# Shaping a minibinder for an alpha/beta hydrolase

The target, an alpha/beta hydrolase from Alphaproteobacteria: MLRDQLNANPANAPLLIEADEAITTLERGERVNLNALNPALRPLFAKEVQGFLIDAFAYDPAALIAETPVPVLIVQGMRDLQVSDTDAHRLADTAPEATLFLLPDVNHVLKVVSSDQTADNIAAYANPDLPIAQGVVDAVMQFIEQIDE

The starting binder, 74 residues long: MAFFFAASPDGSRVTVKVVDAEGRIYDRQSFRVNSERLRRAAPARALRASPDADDASFEALEELLDEVAERMRQ

Structure prediction before any mutation:
């Protein structure tokens, strides 16, 4: 995510190597020295932002779910353009008590998209006439009912 | 997207948490339950909503949870 944001802004191109090294340092749980950092990068890596990023990078969602003693439902839309079904399978493999539902034709915002065209998929994000996919609603209802058993 | 349900401290409610691709967990809504299984589970207090959270996915989650809540009232 952060690397993608930097790559998407052409003004960051001369600084990408230094920014990538800084991100890698934070991924190890280590702080970046702001005084040694290129001044153009300092707002991106301010002290408070670094603390947030270190905490975020240390998160392992598979380990967190495996350590959580409550029921877990994993729902994956197979037309999700932003989250891969590989991530959903990895989560399910590390938390074998979790329930995994794979929903064909469901996208990132939990709506049914019958087209494989990316433009139609993204158009559904803001379409008020498209309801949340009933398969998702049914899965959550079934999951809550299982909790009561 | 993954949903993550956690018990309230007294076990009378379940809180829906969303796990995004980066593993960030968000608290959104709770539902009343009468579950012995949930009462025995240790409460999980996941991280707060990320400031970088995708607004479209949060709106979709709110619509989903509103629909679930409506069906539970029926």
């Amino acid at each position: 995510m952060l690397r993608d944001q930097l790559n998407a802004n052409p003004a960051n191109a001369p600084l990408l190597i230094e920014a990538d090294e800084a991100i890698t340092t934070l991924e190890r749980g280590e702080r970046v020295n702001l005084n040694a950092l290129n001044p153009a990068l300092r707002p991106l890596f301010a002290k408070e932002v670094q603390g947030f990023l270190i905490d975020a990078f240390a998160y392992d969602p598979a380990a967190l779910i495996a350590e959580t003693p409550v029921p877990v439902l994993i729902v994956q839309g197979m037309r999700d353009l932003q989250v891969s079904d590989t991530d959903a399978h990895r989560l399910a493999d590390t938390a074998p008590e979790a329930t995994l539902f794979l929903l064909p034709d469901v996208n990132h915002v939990l709506k049914v998209v019958s087209s494989d065209q990316t433009a139609d998929n993204i158009a559904a994000y803001a379409n008020p006439d498209l309801p949340i996919a009933q398969g998702v609603v049914d899965a959550v209802m079934q999951f809550i009912e299982q909790i009561d058993e | 997207m993954a949903f993550f349900f956690a018990a309230s401290p007294d076990g009378s409610r379940v809180t829906v948490k969303v796990v995004d691709a980066e593993g960030r967990i968000y608290d959104r809504q709770s539902f009343r339950v009468n579950s012995e299984r949930l009462r025995r589970a240790a409460p999980a207090r996941a991280l707060r909503a990320s400031p970088d959270a995708d607004d479209a996915s949060f709106e979709a989650l709110e619509e989903l949870l509103d629909e679930v809540a409506e069906r539970m009232r029926q």

The site has two main parts. The binder's first strand pairs with the target strand carrying L73 and V75, while the binder's helix lies across the target's V109, L110, I132, V137 and M141. All structures and effects on binding described here come from computer prediction, not from experiment. Changes always refer to binder residues, and the starting design is the first running best.

## The helix and the strand beside it

Does L47F/A60R do anything to binding at all? Yes, it is predicted to weaken it. Binder L47 has no lasting contact, but A60 rests against the target's V109, where a long, charged arginine may fit poorly. The model cannot place this candidate reliably, so that remains an inference.

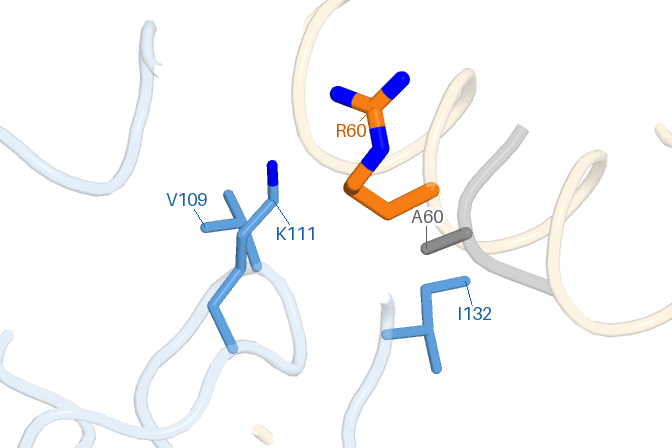
A60R near target V109, K111 and I132, with the old side chain gray, the new one orange and target residues blue. Each close-up shows one of several predicted models, with close polar atoms joined by dashes; the text goes by what most predictions agree on, which may be fewer bonds.

How should A7K/L47Y rank against the running best? About level in predicted binding, so it is not kept. Binder A7 only grazes target V70, whereas K7 lies along P71, F143 and I147 and forms hydrogen bonds to the target backbone. Y47 finds target F52, and the binder shifts. Extra contacts evidently need not add up to a better design.

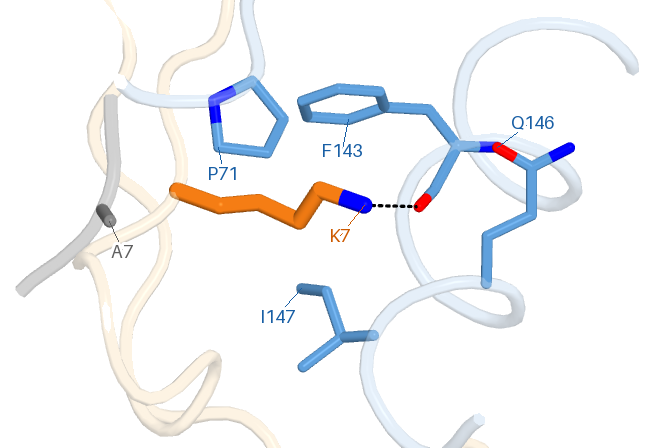
A7K beside target P71, F143, Q146 and I147.

Is R37K/R71H a gain, a loss or a wash? A predicted loss, with no dependable placement. Binder R37 hardly meets the target, but R71 hydrogen-bonds to target Q134, forms a salt bridge with D138 and covers V137 and M141. A shorter, mostly uncharged histidine may serve that patch poorly, though R37K could contribute too.

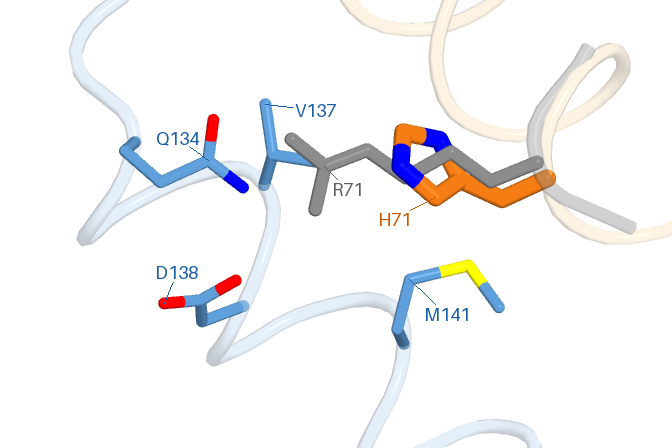
R71H with target Q134, V137, D138 and M141.

Which binds more tightly, L38P/E63D/L64A or the running best? The running best, by prediction; the candidate's position is uncertain. Binder L38 leans on target I147, E63 on I132, and L64 fills a hydrophobic patch formed by L110, I132, V136 and V137. Shortening both helix residues probably leaves gaps, while proline may distort the strand at 38.

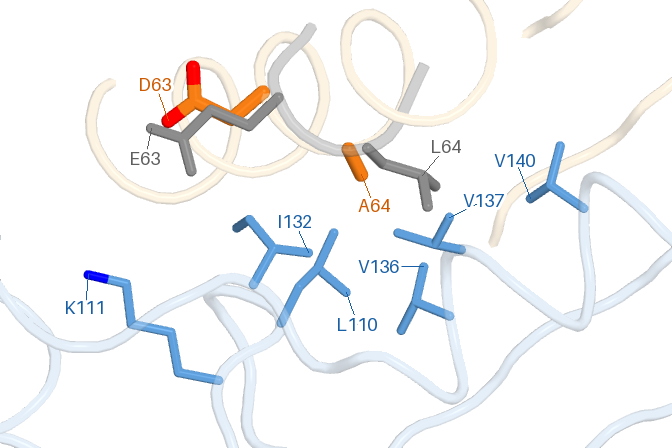
L64A and E63D facing target L110, I132, V136 and V137.

What would M1F/A60G do to complex formation? It is predicted to disfavour it strongly, leaving no trustworthy arrangement. Binder M1 bonds through its backbone to target V75 and nestles against L110, where a rigid ring may fit less well than flexible methionine. Glycine at 60 removes the methyl group touching target V109 and tends to loosen helices.

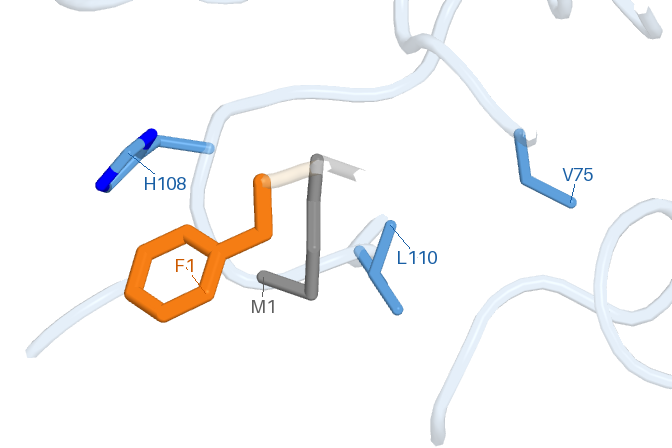
M1F beside target V75, H108 and L110.

## The loops and the rim

Does D27R/E36G compromise recognition of the target? No, predicted recognition improves, and this becomes the running best. Binder position 27 makes no sustained contact before or after, and G36 merely comes close to target D148. The binder shifts, however: F3 and F5 gain backbone hydrogen bonds to target V75 and L73, and F4 meets I74, while D54 lets go of H108. Shedding two acids may suit this acidic target, but the effect looks indirect.

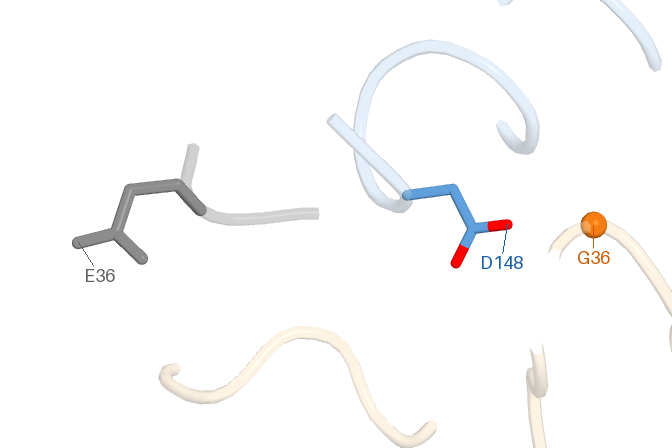
E36G near target D148.

Does D52N/S57K/M72F make any difference to binding? Yes, the model expects it to weaken. Binder K57 gains a salt bridge with target D80 and contacts with H108, and F72 adds E145 to the M141 and I144 that methionine touches. But N52 drifts from the target, and the shifted binder loses the packing of M1 on L110 and F3 on V75. Gains at the rim may come at the centre's expense.

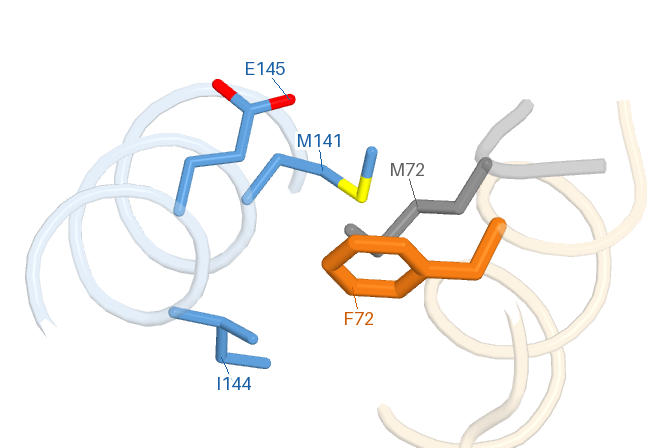
M72F against target M141, I144 and E145.

Where should G11I/D52E rank? Far below the running best in predicted binding. Binder G11 skims target I147, and D52 skims Q82, V83 and H108; neither replacement holds a contact. The binder moves, and F3, F5 and A7 lose backbone hydrogen bonds to the target. Altered loop shapes may be pulling the paired strands out of line.

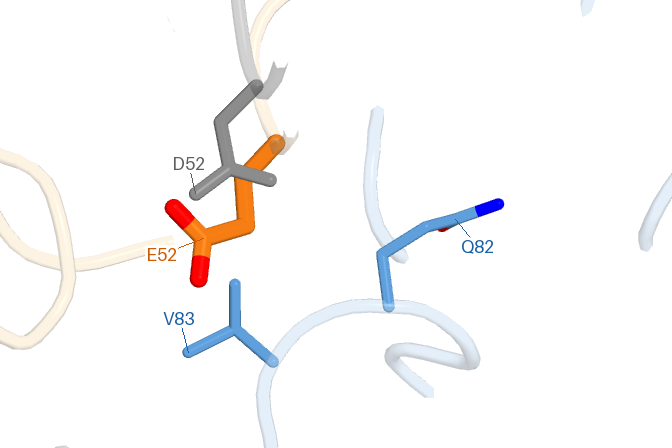
D52E near target Q82 and V83.

Gain, loss or wash for N34S/A46R/A56E? A predicted gain, and the running best takes on all three changes. Binder S34 only brushes target D148, R46 stays clear, and E56 is as marginal to V109 and Y125 as alanine is. Elsewhere, binder F4 picks up target P61 and L64, and R48 meets Y59. The changed residues' own contacts do not explain the improvement.

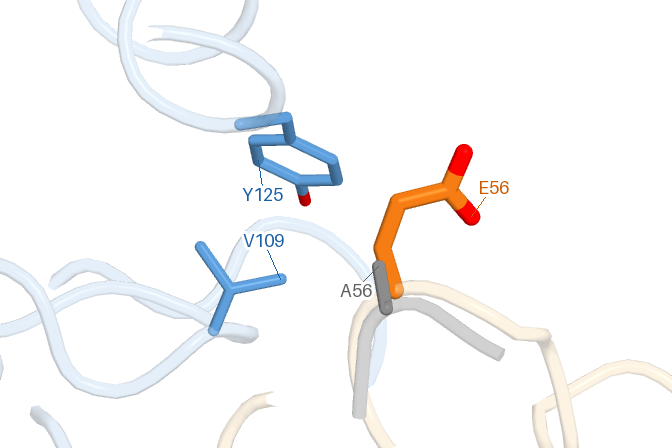
A56E near target V109 and Y125.

## Along the first strand

Between A2L/G11R and the running best, which holds the target more tightly? The candidate is predicted to, and it becomes the running best. Where binder A2 scarcely reaches the target, L2 settles against Q76, V83, D87 and A88. R11 stretches over target P71 and I147, and M1 gains a backbone hydrogen bond to G77, although a few neighbouring contacts lapse. Both longer side chains plausibly fill empty space, but their shares cannot be separated.

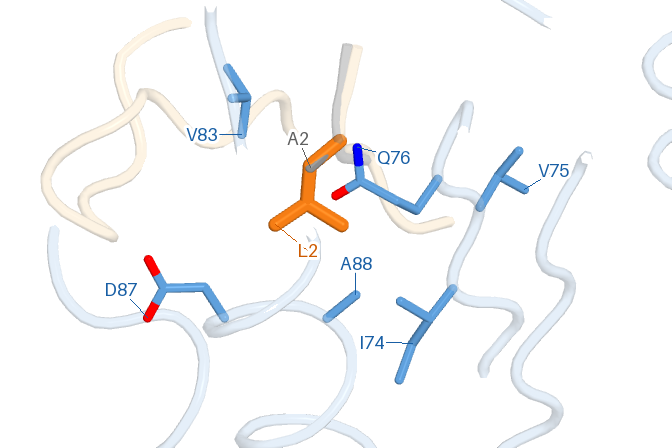
A2L among target Q76, V83, D87 and A88.

How would A7H/L38G/R71P affect complex formation? It is predicted to be heavily disfavoured, and the model settles on no clear placement. Binder A7 sits against target V70 and I147, L38 against I144, and R71 over the Q134 to M141 patch. Glycine strips away a hydrophobic side chain and proline disrupts helices, so both are likelier culprits than histidine, especially as 7 has already accepted a large residue.

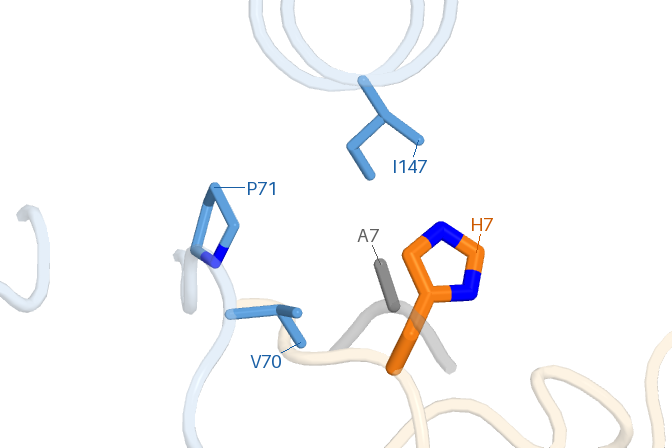
A7H near target V70, P71 and I147.

Does A6R/S50L compromise recognition? Yes, according to the prediction. Binder A6 is barely in contact, while R6 forms a salt bridge with target E27, hydrogen-bonds to T68 and lies against L64, V70 and V72. Yet binder R28 loses its own bridge to E27, so one arginine seems to displace another. Position 50 stays off the target, and binder D52 loses its hydrogen bond to Q82.

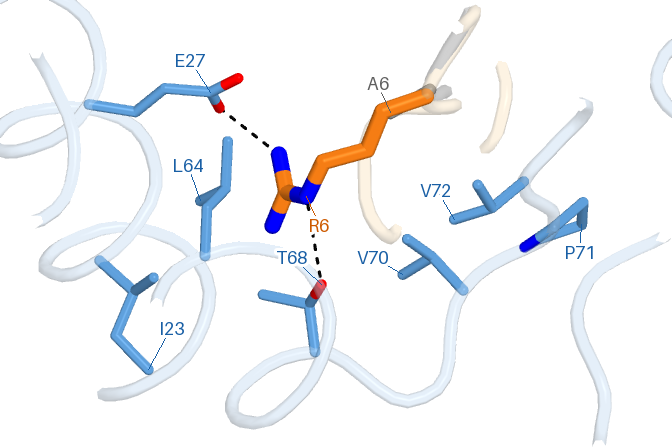
A6R with target E27, L64, T68, V70 and V72.

Does A6R/S35D do anything to binding? Not really: it is predicted to be neutral, and the running best stands. Binder R6 again takes target E27 from R28, while position 35 remains at the fringe of target D148. Since the two A6R candidates differ in outcome, the accompanying change matters: S50L may cost something, or S35D may offset a cost of A6R.

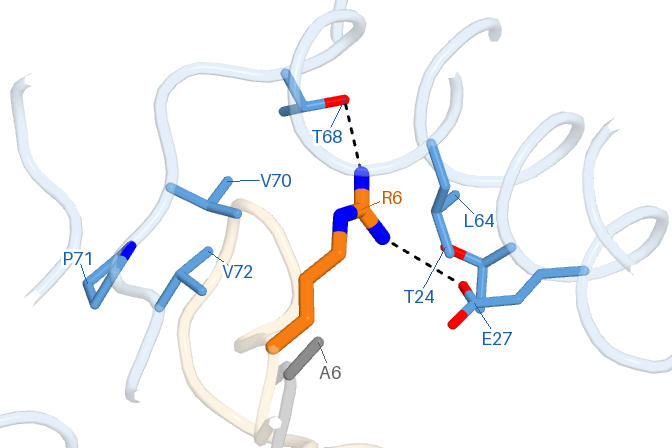
A6R beside target E27, T68, V70 and V72.

## The helix face and its neighbours

How should R13P/S57R be ranked? Well below the running best, with much weaker predicted binding and no reliable docking. Binder R13 sits near target R28, so removing its charge might seem helpful, but proline lacks the backbone NH that strands use for pairing. Binder S57 lightly touches target H108 and V109. As with lysine earlier, a long basic residue there may unsettle the fit.

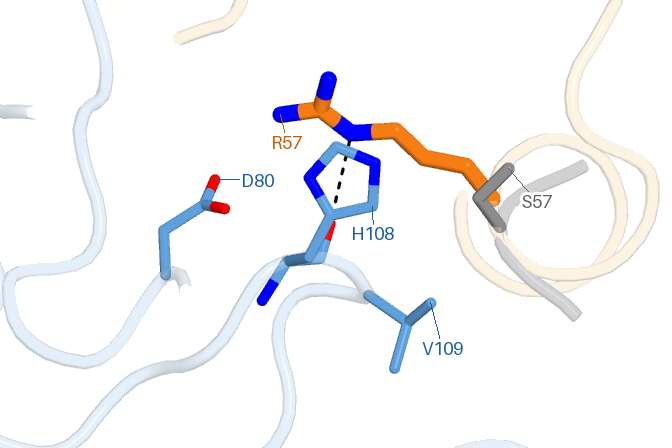
S57R near target D80, H108 and V109.

Is F5L/L61K/L64Y a gain, a loss or a wash? A large predicted loss, with the binder's position left in doubt. Binder F5 covers target L73, V140 and F143, L61 borders L110, and L64 occupies the patch around I132 and V136. The candidate shrinks the first, charges the second and enlarges the third, any of which could spoil a close hydrophobic fit.

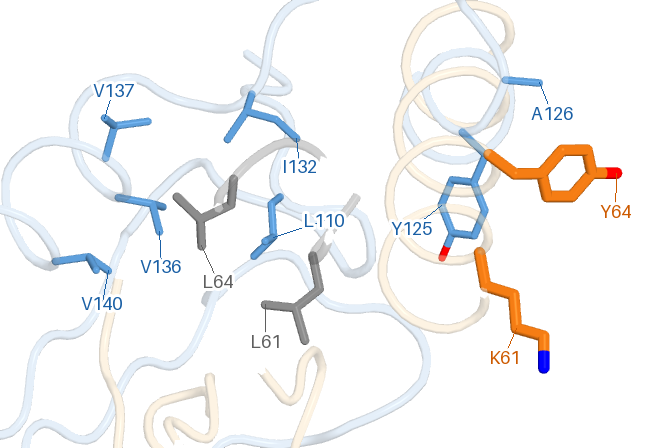
L64Y and L61K near target L110, I132, V136 and V137.

Which binds more tightly, V33P/L64V or the running best? The running best, by a wide predicted margin. Binder V64 keeps target V136 and V137 but no longer reaches L110 or I132. P33 largely gives up valine's hold on target I144 and D148, and nearby G36 loses its hydrogen bond to D148. Poorer packing at both positions probably contributes.

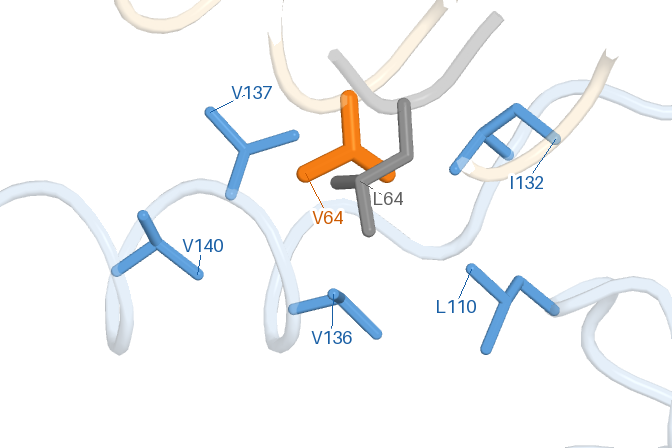
L64V facing target L110, I132, V136 and V137.

What should R48N/R71L do to complex formation? It is predicted to leave it about the same, so neither change is kept. Binder N48 stays on target Y59 and adds a hydrogen bond. L71 retains target M141 but gives up Q134, V137 and the D138 salt bridge. That bridge therefore seems dispensable, unless N48 compensates. Leucine favours helices more than histidine or proline does, which may explain the contrast with earlier candidates.

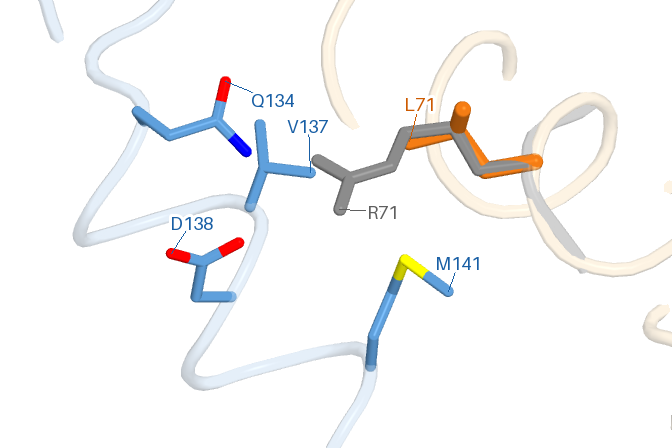
R71L with target Q134, V137, D138 and M141.

Does K17L/V68Y compromise recognition? Yes, severely in the prediction. Binder K17 forms a salt bridge with target E27 and touches L64, and leucine does neither. Binder V68 fits among target V137, V140 and M141, whereas Y68 keeps only M141 and reaches out to hydrogen-bond with E145. The ring may be too large for valine's recess, and new contacts around target H108 and V109 do not make up the loss.

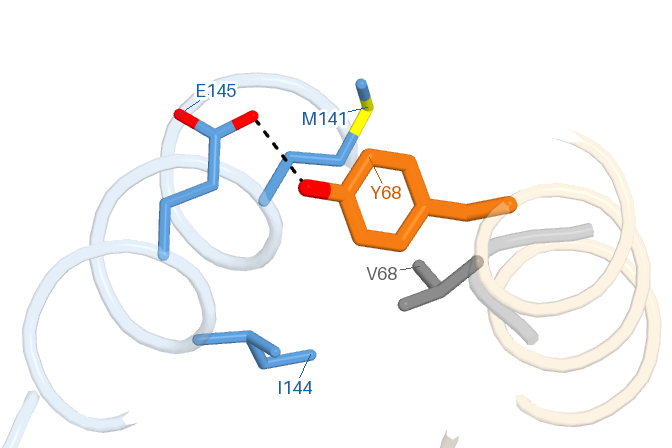
V68Y beside target M141, I144 and E145.

## The whole interface

The best design overall carries A2L/G11R/D27R/N34S/E36G/A46R/A56E and is predicted to bind far better than the start, with a confidently modelled interface.

Its sequence: MLFFFAASPDRSRVTVKVVDAEGRIYRRQSFRVSSGRLRRAAPARRLRASPDADDESFEALEELLDEVAERMRQ

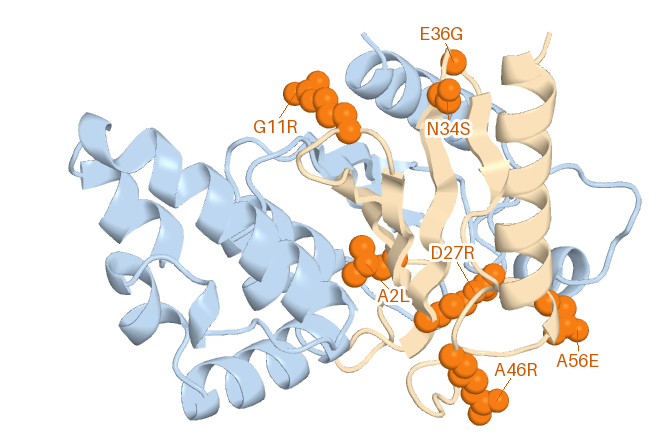
The final complex, with the target pale blue, the binder pale orange and the side chains that differ from the start as orange spheres.

What does this target want from a binder? The predictions favour a first strand whose backbone pairs with target L73, V75 and G77, carrying hydrophobic M1, L2, F3, F4 and F5. They also favour a helix with small A60, leucine at 64 and compact V68 against the surface from target V109 and L110 to M141. Binder 64 looks especially particular, since candidates with alanine, valine or tyrosine there all fare worse, though each carries other changes.

Around this core, the favoured design has binder R11 over target P71 and I147, K17 paired with E27, V33 and L38 on I144, and D52 by Q82 and H108. Position 71 can take arginine or, alongside R48N, leucine. The predictions argue against proline in the strands or helix, glycine in place of packing residues, long basic side chains at 57 or 60, and new rim contacts that displace the central ones.